The target is a perlucin-like protein from Pectinidae.

Target sequence: MADLRLFVPLFLWTILLGRCLSGCPDGSVVHSTSCYLFFNMRTSWSEAEFYCRLLNTNLLSIETVEEQTFIGNHLTREGSATFSADGLFWTGGTTLMTGGRWMWEAASYPLGYTAWSPGEPDTHSDQKRCLAMVFSKGFQWISSVCDHKHHFVCEASAFANIGGQSGGIVIG

Starting nanobody sequence, numbered sequentially rather than by an antibody scheme: DVQLQESGGGLVQAGGSLRLSCAASGSIFSFFVVGWWRQAPGKEREFVARIKGLVKPILADSVKGRFTISIDSAENTLALQMNRLKPEDTAVYYCFAYSLTRYWGQGTQVTVSS

Nothing here rests on binding measurements; every structure and outcome is a prediction.

## Trial 1: L54R and F96L

The binder's L54, in CDR2, packs against target T33 and hydrogen-bonds to it through the backbone, while F96, in CDR3, rests on target A107. Looking at L54R with F96L, the predicted verdict is unfavorable. The variant has no reliable placement, so the swaps cannot be judged separately. The starting nanobody remains the working design.

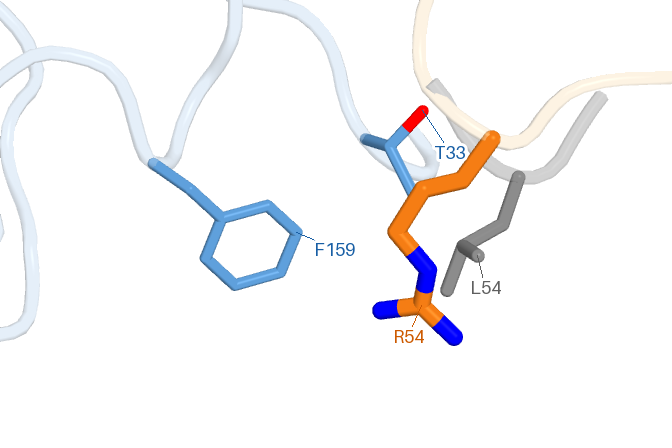
L54R near target T33 and F159, with the variant overlaid on the earlier pose (old side chain gray, new orange, target blue). Throughout, dashed lines are the polar contacts of just the one model drawn; only those that persist from model to model count as bonds in the text.

## Trial 2: S30R and R102I

S30, in CDR1, only grazes target S157, F159 and A160, and R102, in CDR3, hydrogen-bonds to target S108. For predicted binding, S30R with R102I is inconsequential. R30 packs on target A160 and I102 finds no steady partner, while binder K56 and L100 gain packing on target T64 and R53, respectively. Gains and losses may cancel. Neither swap is kept.

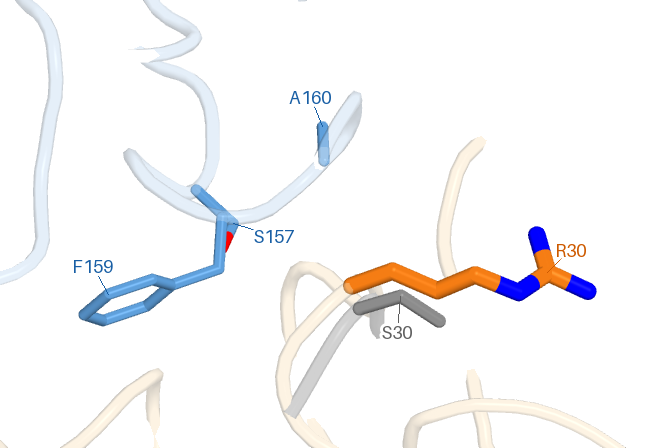
S30R beside target S157, F159 and A160.

## Trial 3: R50W and Y98T

R50, in CDR2, forms a salt bridge with target E63, packs on Y109 and hydrogen-bonds to the P110 backbone. Y98, in CDR3, hydrogen-bonds to target R53 and N58 and lies against A106 and A107. The R50W, Y98T variant is predicted to bind far worse and is dropped. No dependable pose emerges. Tryptophan lacks the charge and threonine lacks tyrosine's reach, so either could remove an anchor.

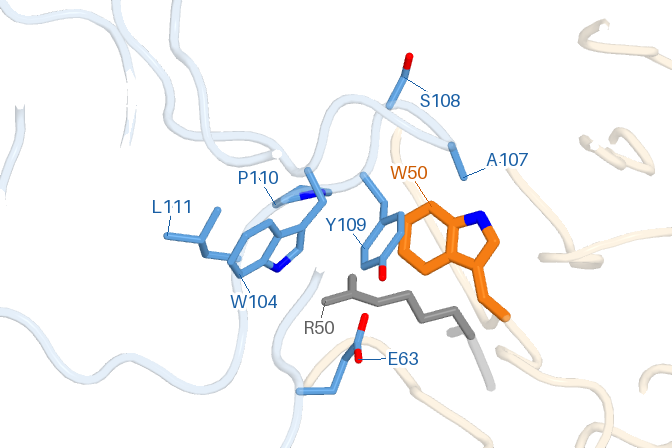
R50W among target E63, Y109 and P110.

## Trial 4: S27V and V55N

S27, in CDR1, has no steady target contact, and V55, in CDR2, just brushes target T33, E63 and T64. Were the binder to take on S27V and V55N, the expected result would be a large loss of binding, so both are set aside. The complex becomes uncertain, which such sparse contacts do not explain.

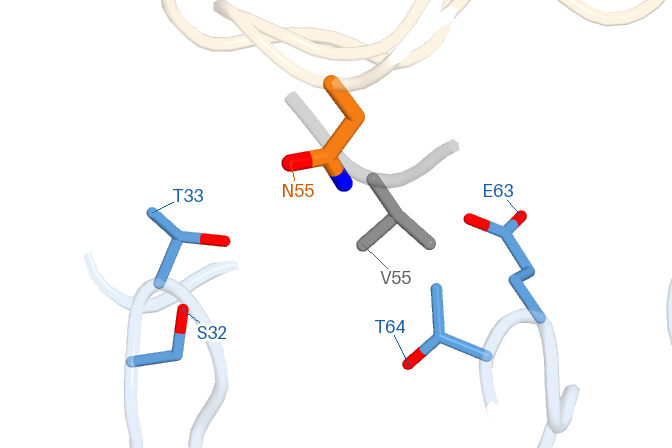
V55N near target T33, E63 and T64.

## Trial 5: S27V and F31L

Both swaps lie in CDR1, where S27 stands clear of the target and F31 skims target S157. In the S27V, F31L variant, modelled recognition is far poorer, with no convincing pose. S27V is common to this trial and the previous one, hinting at an effect on loop shape, but it is never tested alone. The working design stands.

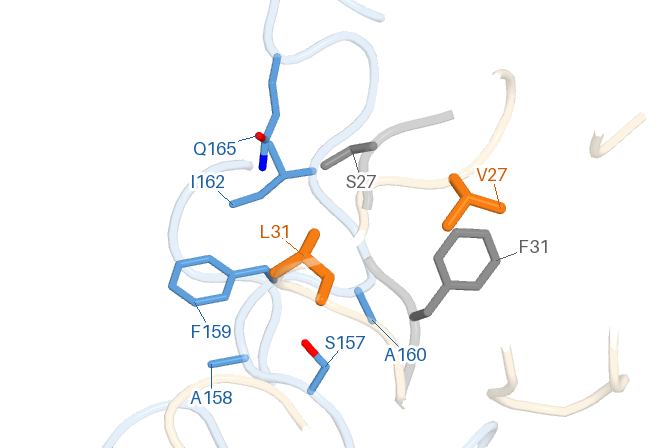
F31L and S27V near target S157 and F159, with the variant overlaid on the earlier pose.

## Trial 6: R50S and K52E

Next to the binder's R50, which pairs with target E63, K52 forms salt bridges with target E67 and E155 and hydrogen-bonds to S61. For R50S with K52E, the prediction is a large loss of affinity, and the pair is discarded. The binder's position is unresolved. Removing one positive charge and reversing another probably turns attraction to these glutamates into repulsion.

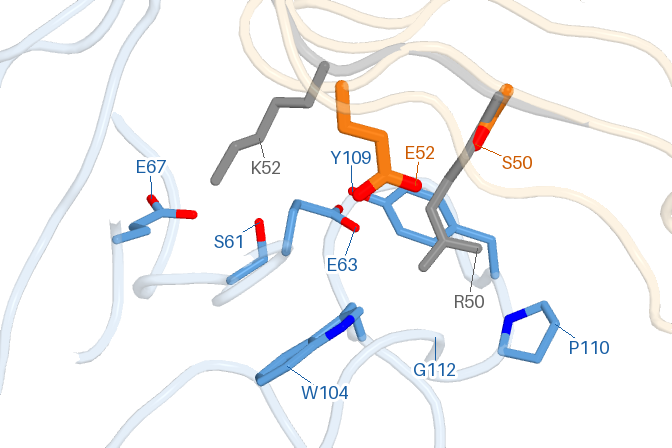
K52E and R50S near target S61, E63 and E67, with the variant superposed on the earlier pose.

## Trial 7: R50Y and K52D

These swaps replace the same CDR2 residues, which face target E63, E67 and E155. Looking at R50Y with K52D, the computed verdict is strongly unfavorable, again without a trustworthy pose. Tyrosine can pack and hydrogen-bond but cannot form a salt bridge, and aspartate is likely repelled by the acidic patch. Neither is retained.

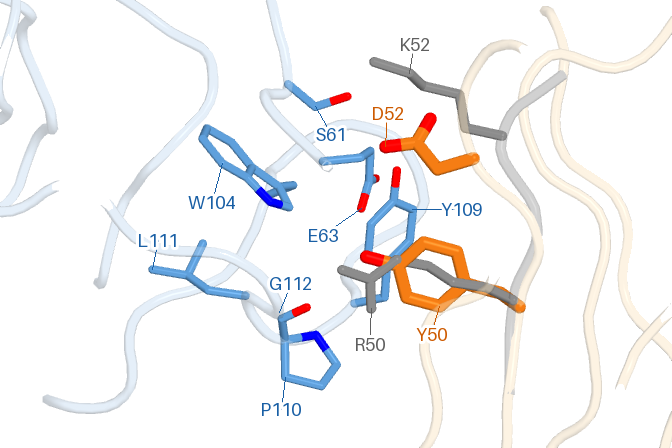
R50Y and K52D near target S61, E63 and Y109, with the variant laid over the earlier pose.

## Trial 8: S27P and G53D

S27 makes no lasting contact, and G53, in CDR2, lightly touches target T33. For predicted binding, S27P with G53D is very harmful and goes no further. The geometry is uncertain, but proline could constrain CDR1, and aspartate could bring a negative charge too near target E155.

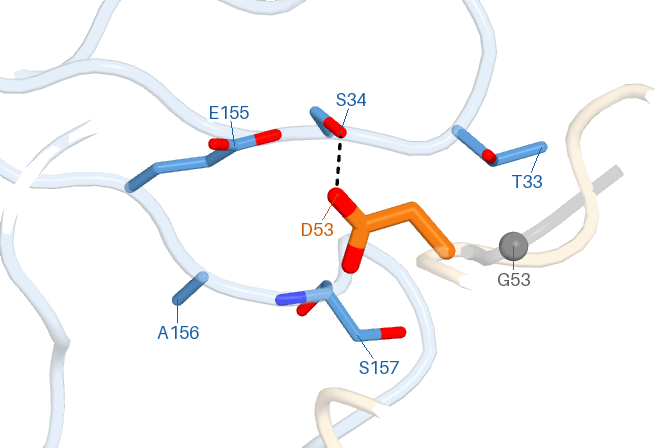
G53D near target T33, S34 and E155.

## Trial 9: R50K and L100F

R50 engages target E63, Y109 and P110. L100, in CDR3, packs on target N56, and its backbone hydrogen-bonds to target R53. The R50K, L100F variant is expected to bind far worse, with no clear docking position. Lysine keeps the charge, so arginine's longer reach and flat guanidinium group may matter, although the bulkier F100 could equally be responsible. The working design is unchanged.

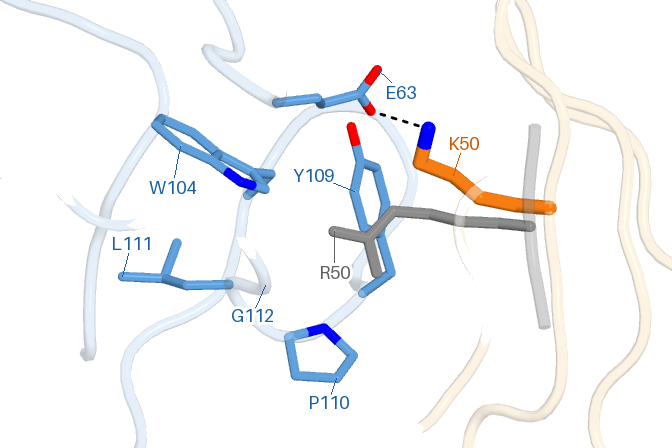
R50K beside target E63, Y109 and P110.

## Trial 10: L54R and I58L

Within CDR2, L54 packs on and hydrogen-bonds to target T33, while I58 barely reaches target E63 and G112. Were the binder to take on L54R and I58L, the predicted result would be improved binding, and this becomes the working design.

R54 keeps the T33 packing without the hydrogen bond, and L58 settles against target Y109 and G112. Binder K52 gains a salt bridge to target E63 and V55 packs there, while F29 and W37 lose contacts. Leucine's different branching may suit the Y109 surface. L54R is tolerable in this pairing, which casts suspicion on F96L in trial 1.

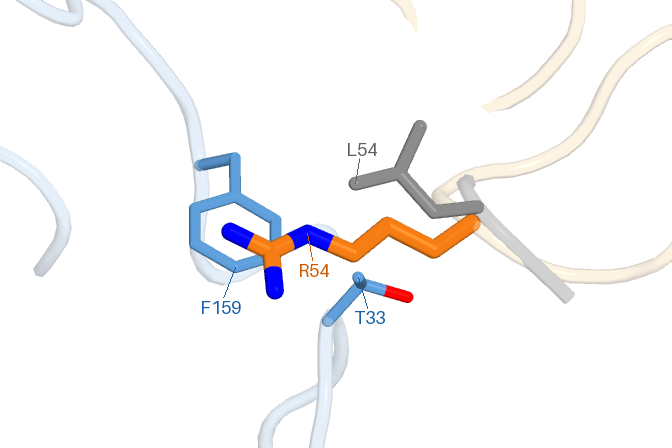
L54R beside target T33 and F159.

## Trial 11: F29I and F32L

In CDR1, F29 now only skims target S157 and F159, whereas F32 packs across target N58, A106, E155 and A156. In the F29I, F32L variant, predicted recognition is far poorer, and it is rejected. I29 stays peripheral, and L32 retains only the N58 packing. Leucine is probably too small to span the surface the ring covers, though F29I may contribute.

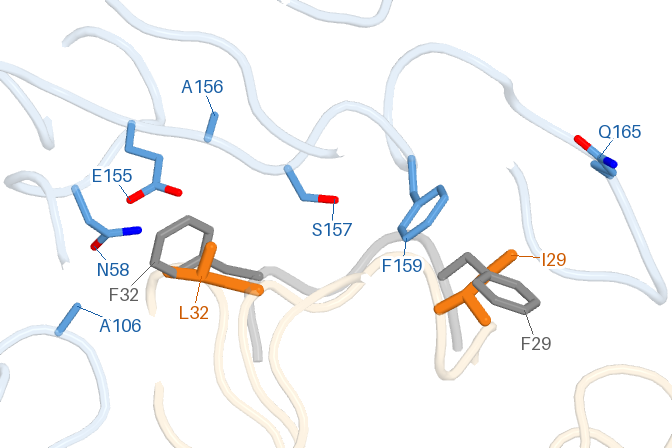
F32L and F29I near target N58, A106, E155 and F159.

## Trial 12: F29Q and L100D

F29 sits loosely by target S157 and F159, and L100 contacts target R53 and N56. For F29Q with L100D, the computed outcome is a large loss of affinity. The pose shifts, Q29 stays marginal, and D100 merely grazes target R53 instead of forming a salt bridge. A carboxylate may be costly to bury here, but the shift makes blame hard to assign. Both swaps are left behind.

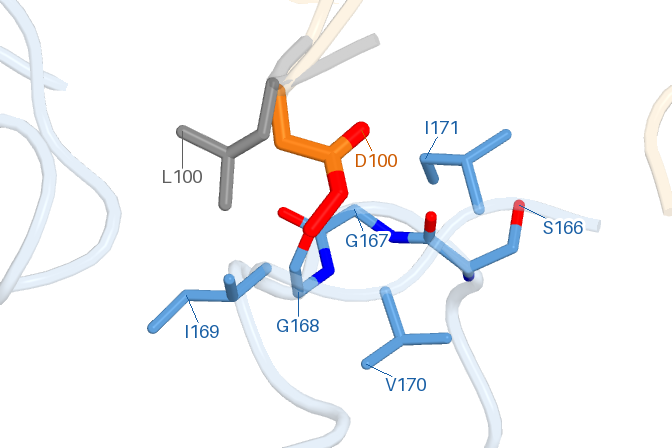
L100D with target S166 through I171, the old binder overlaid on the new pose.

## Trial 13: G53N and S99N

The binder's G53 scarcely meets target T33, and S99, in CDR3, makes a backbone hydrogen bond to target N58. Looking at G53N with S99N, the predicted verdict is favorable, and both join the working design.

In a shifted pose, N53 hydrogen-bonds to target T33, S34 and S157, while N99 has no steady contact. Binder F32, R54 and V55 give up some packing. A neutral amide, able to donate and accept hydrogen bonds, plausibly suits this hydroxyl-rich patch, although the swaps are not tested separately.

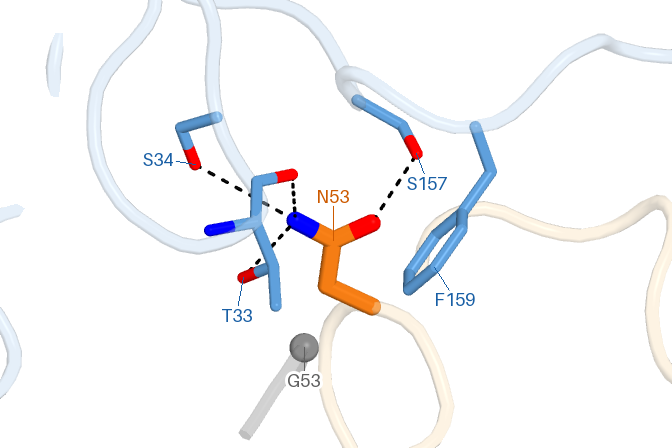
G53N among target T33, S34 and S157.

## Trial 14: F29V and R102Y

In the new pose, F29 brushes target S166 and V170, and R102 forms a salt bridge with target E105 and hydrogen-bonds to its backbone and to S108. For modelled binding, F29V with R102Y is very harmful, and neither is adopted.

V29 loses contact, while Y102 packs on target A107 and hydrogen-bonds to the A107 and S108 backbone. Binder K52 gains a salt bridge to target E67, but F32, V33 and L58 lose packing. That wider loosening may matter more than either local change.

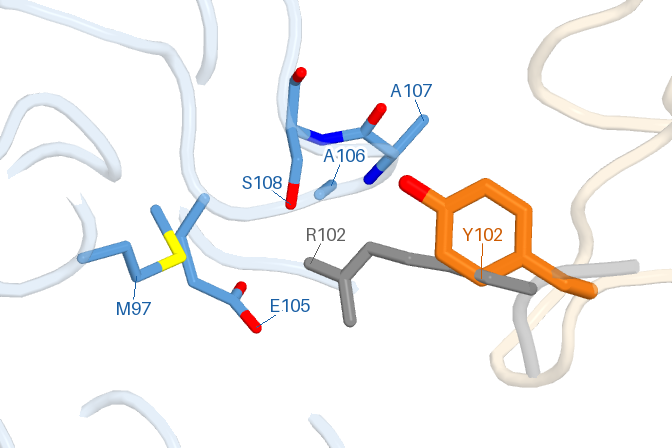
R102Y near target E105, A107 and S108.

## Trial 15: K52H and R102S

K52 pairs with target E63 and E155 and hydrogen-bonds to S61, while R102 engages target E105 and S108. The K52H, R102S variant is predicted to bind far worse and cannot be placed reliably. Histidine is shorter than lysine and mostly neutral, so it probably cannot bridge the glutamates; serine's share is unclear. The working design stays.

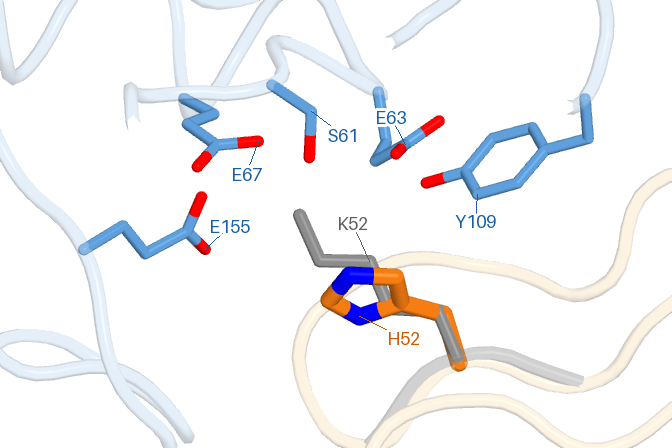
K52H among target S61, E63 and E155, with the variant overlaid on the earlier pose.

## Trial 16: S27T and L58Y

S27 still lacks a steady partner, and binder L58 packs on target G112. Were the binder to take on S27T and L58Y, the expected result would be a loss of binding, so they are passed over. T27 picks up packing on target G164 and Y58 keeps G112, leaving the decline unexplained by the contacts.

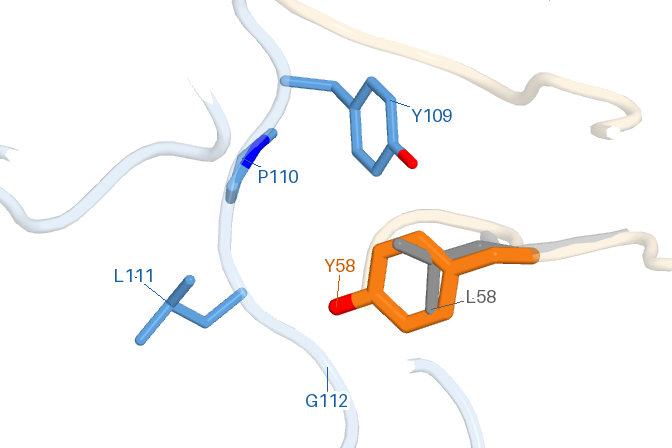
L58Y beside target Y109 and G112.

## Trial 17: F29L and L100T

F29 lies loosely by target S166 and V170, and L100 contacts target R53 and N56. In the F29L, L100T variant, predicted recognition is essentially intact. L29 packs on target V170, T100 only brushes target R53, and binder V33 loses target Y109. New packing may offset the losses, suggesting that neither original side chain is indispensable. The swaps are not carried forward.

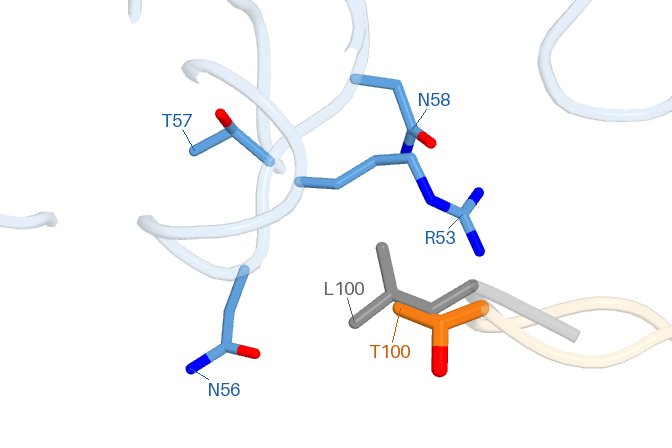
L100T near target R53 and N56.

## Trial 18: K56L and R102H

K56, in CDR2, makes only glancing contact with target T33, S34, E63 and E67, while R102 engages target E105 and S108. For K56L with R102H, the prediction is a gain of affinity, and both are kept.

The pose shifts again. L56 packs on target E63 and T64, and H102 packs on target A107 and hydrogen-bonds to its backbone. The E105 salt bridge goes, as does a hydrogen bond from binder K52 to target S61. Leucine may fit the nonpolar parts of E63 and T64 better than a loosely held lysine. Since Y102 makes similar contacts in a much poorer variant, those of H102 cannot alone explain the gain.

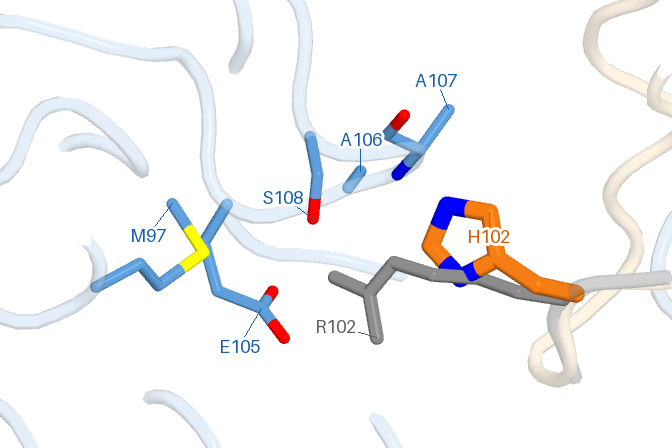
R102H near target E105, A107 and S108.

## The final design

The best design overall carries G53N, L54R, K56L, I58L, S99N and R102H. It is predicted to bind far better than the start, with a confidently modelled interface.

Final sequence: DVQLQESGGGLVQAGGSLRLSCAASGSIFSFFVVGWWRQAPGKEREFVARIKNRVLPLLADSVKGRFTISIDSAENTLALQMNRLKPEDTAVYYCFAYNLTHYWGQGTQVTVSS

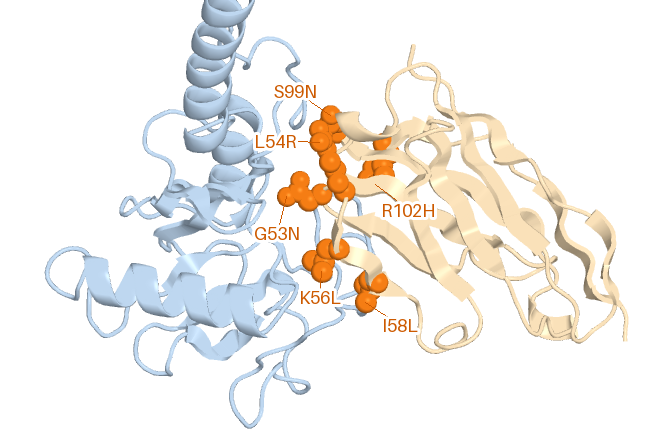
The final complex, target pale blue and binder pale orange, with changed side chains as orange spheres.

The predictions favor a positively charged CDR2 core: R50 against target E63 and Y109, and K52 between target E63 and E155. They also favor aromatic side chains at binder F32, against target E155 and S157, and at Y98, which hydrogen-bonds to target R53 and N58 and covers A106 and A107.

Around that core, the favored binder has a neutral amide at 53 for target T33 and S157, leucine at 56 for target E63 and T64, and leucine at 58 for target Y109 and G112. Binder V33 and F47 add nonpolar packing on target Y109, L100 rests on target R53 and N56, and H102 meets target A107.

The predictions argue against acidic residues at binder 52, 53 or 100, replacing R50 or K52, and shrinking F32 or Y98. Every variant altering S27 also fares worse, despite its lack of contacts. All swaps come in pairs, so these preferences remain inferences about individual positions.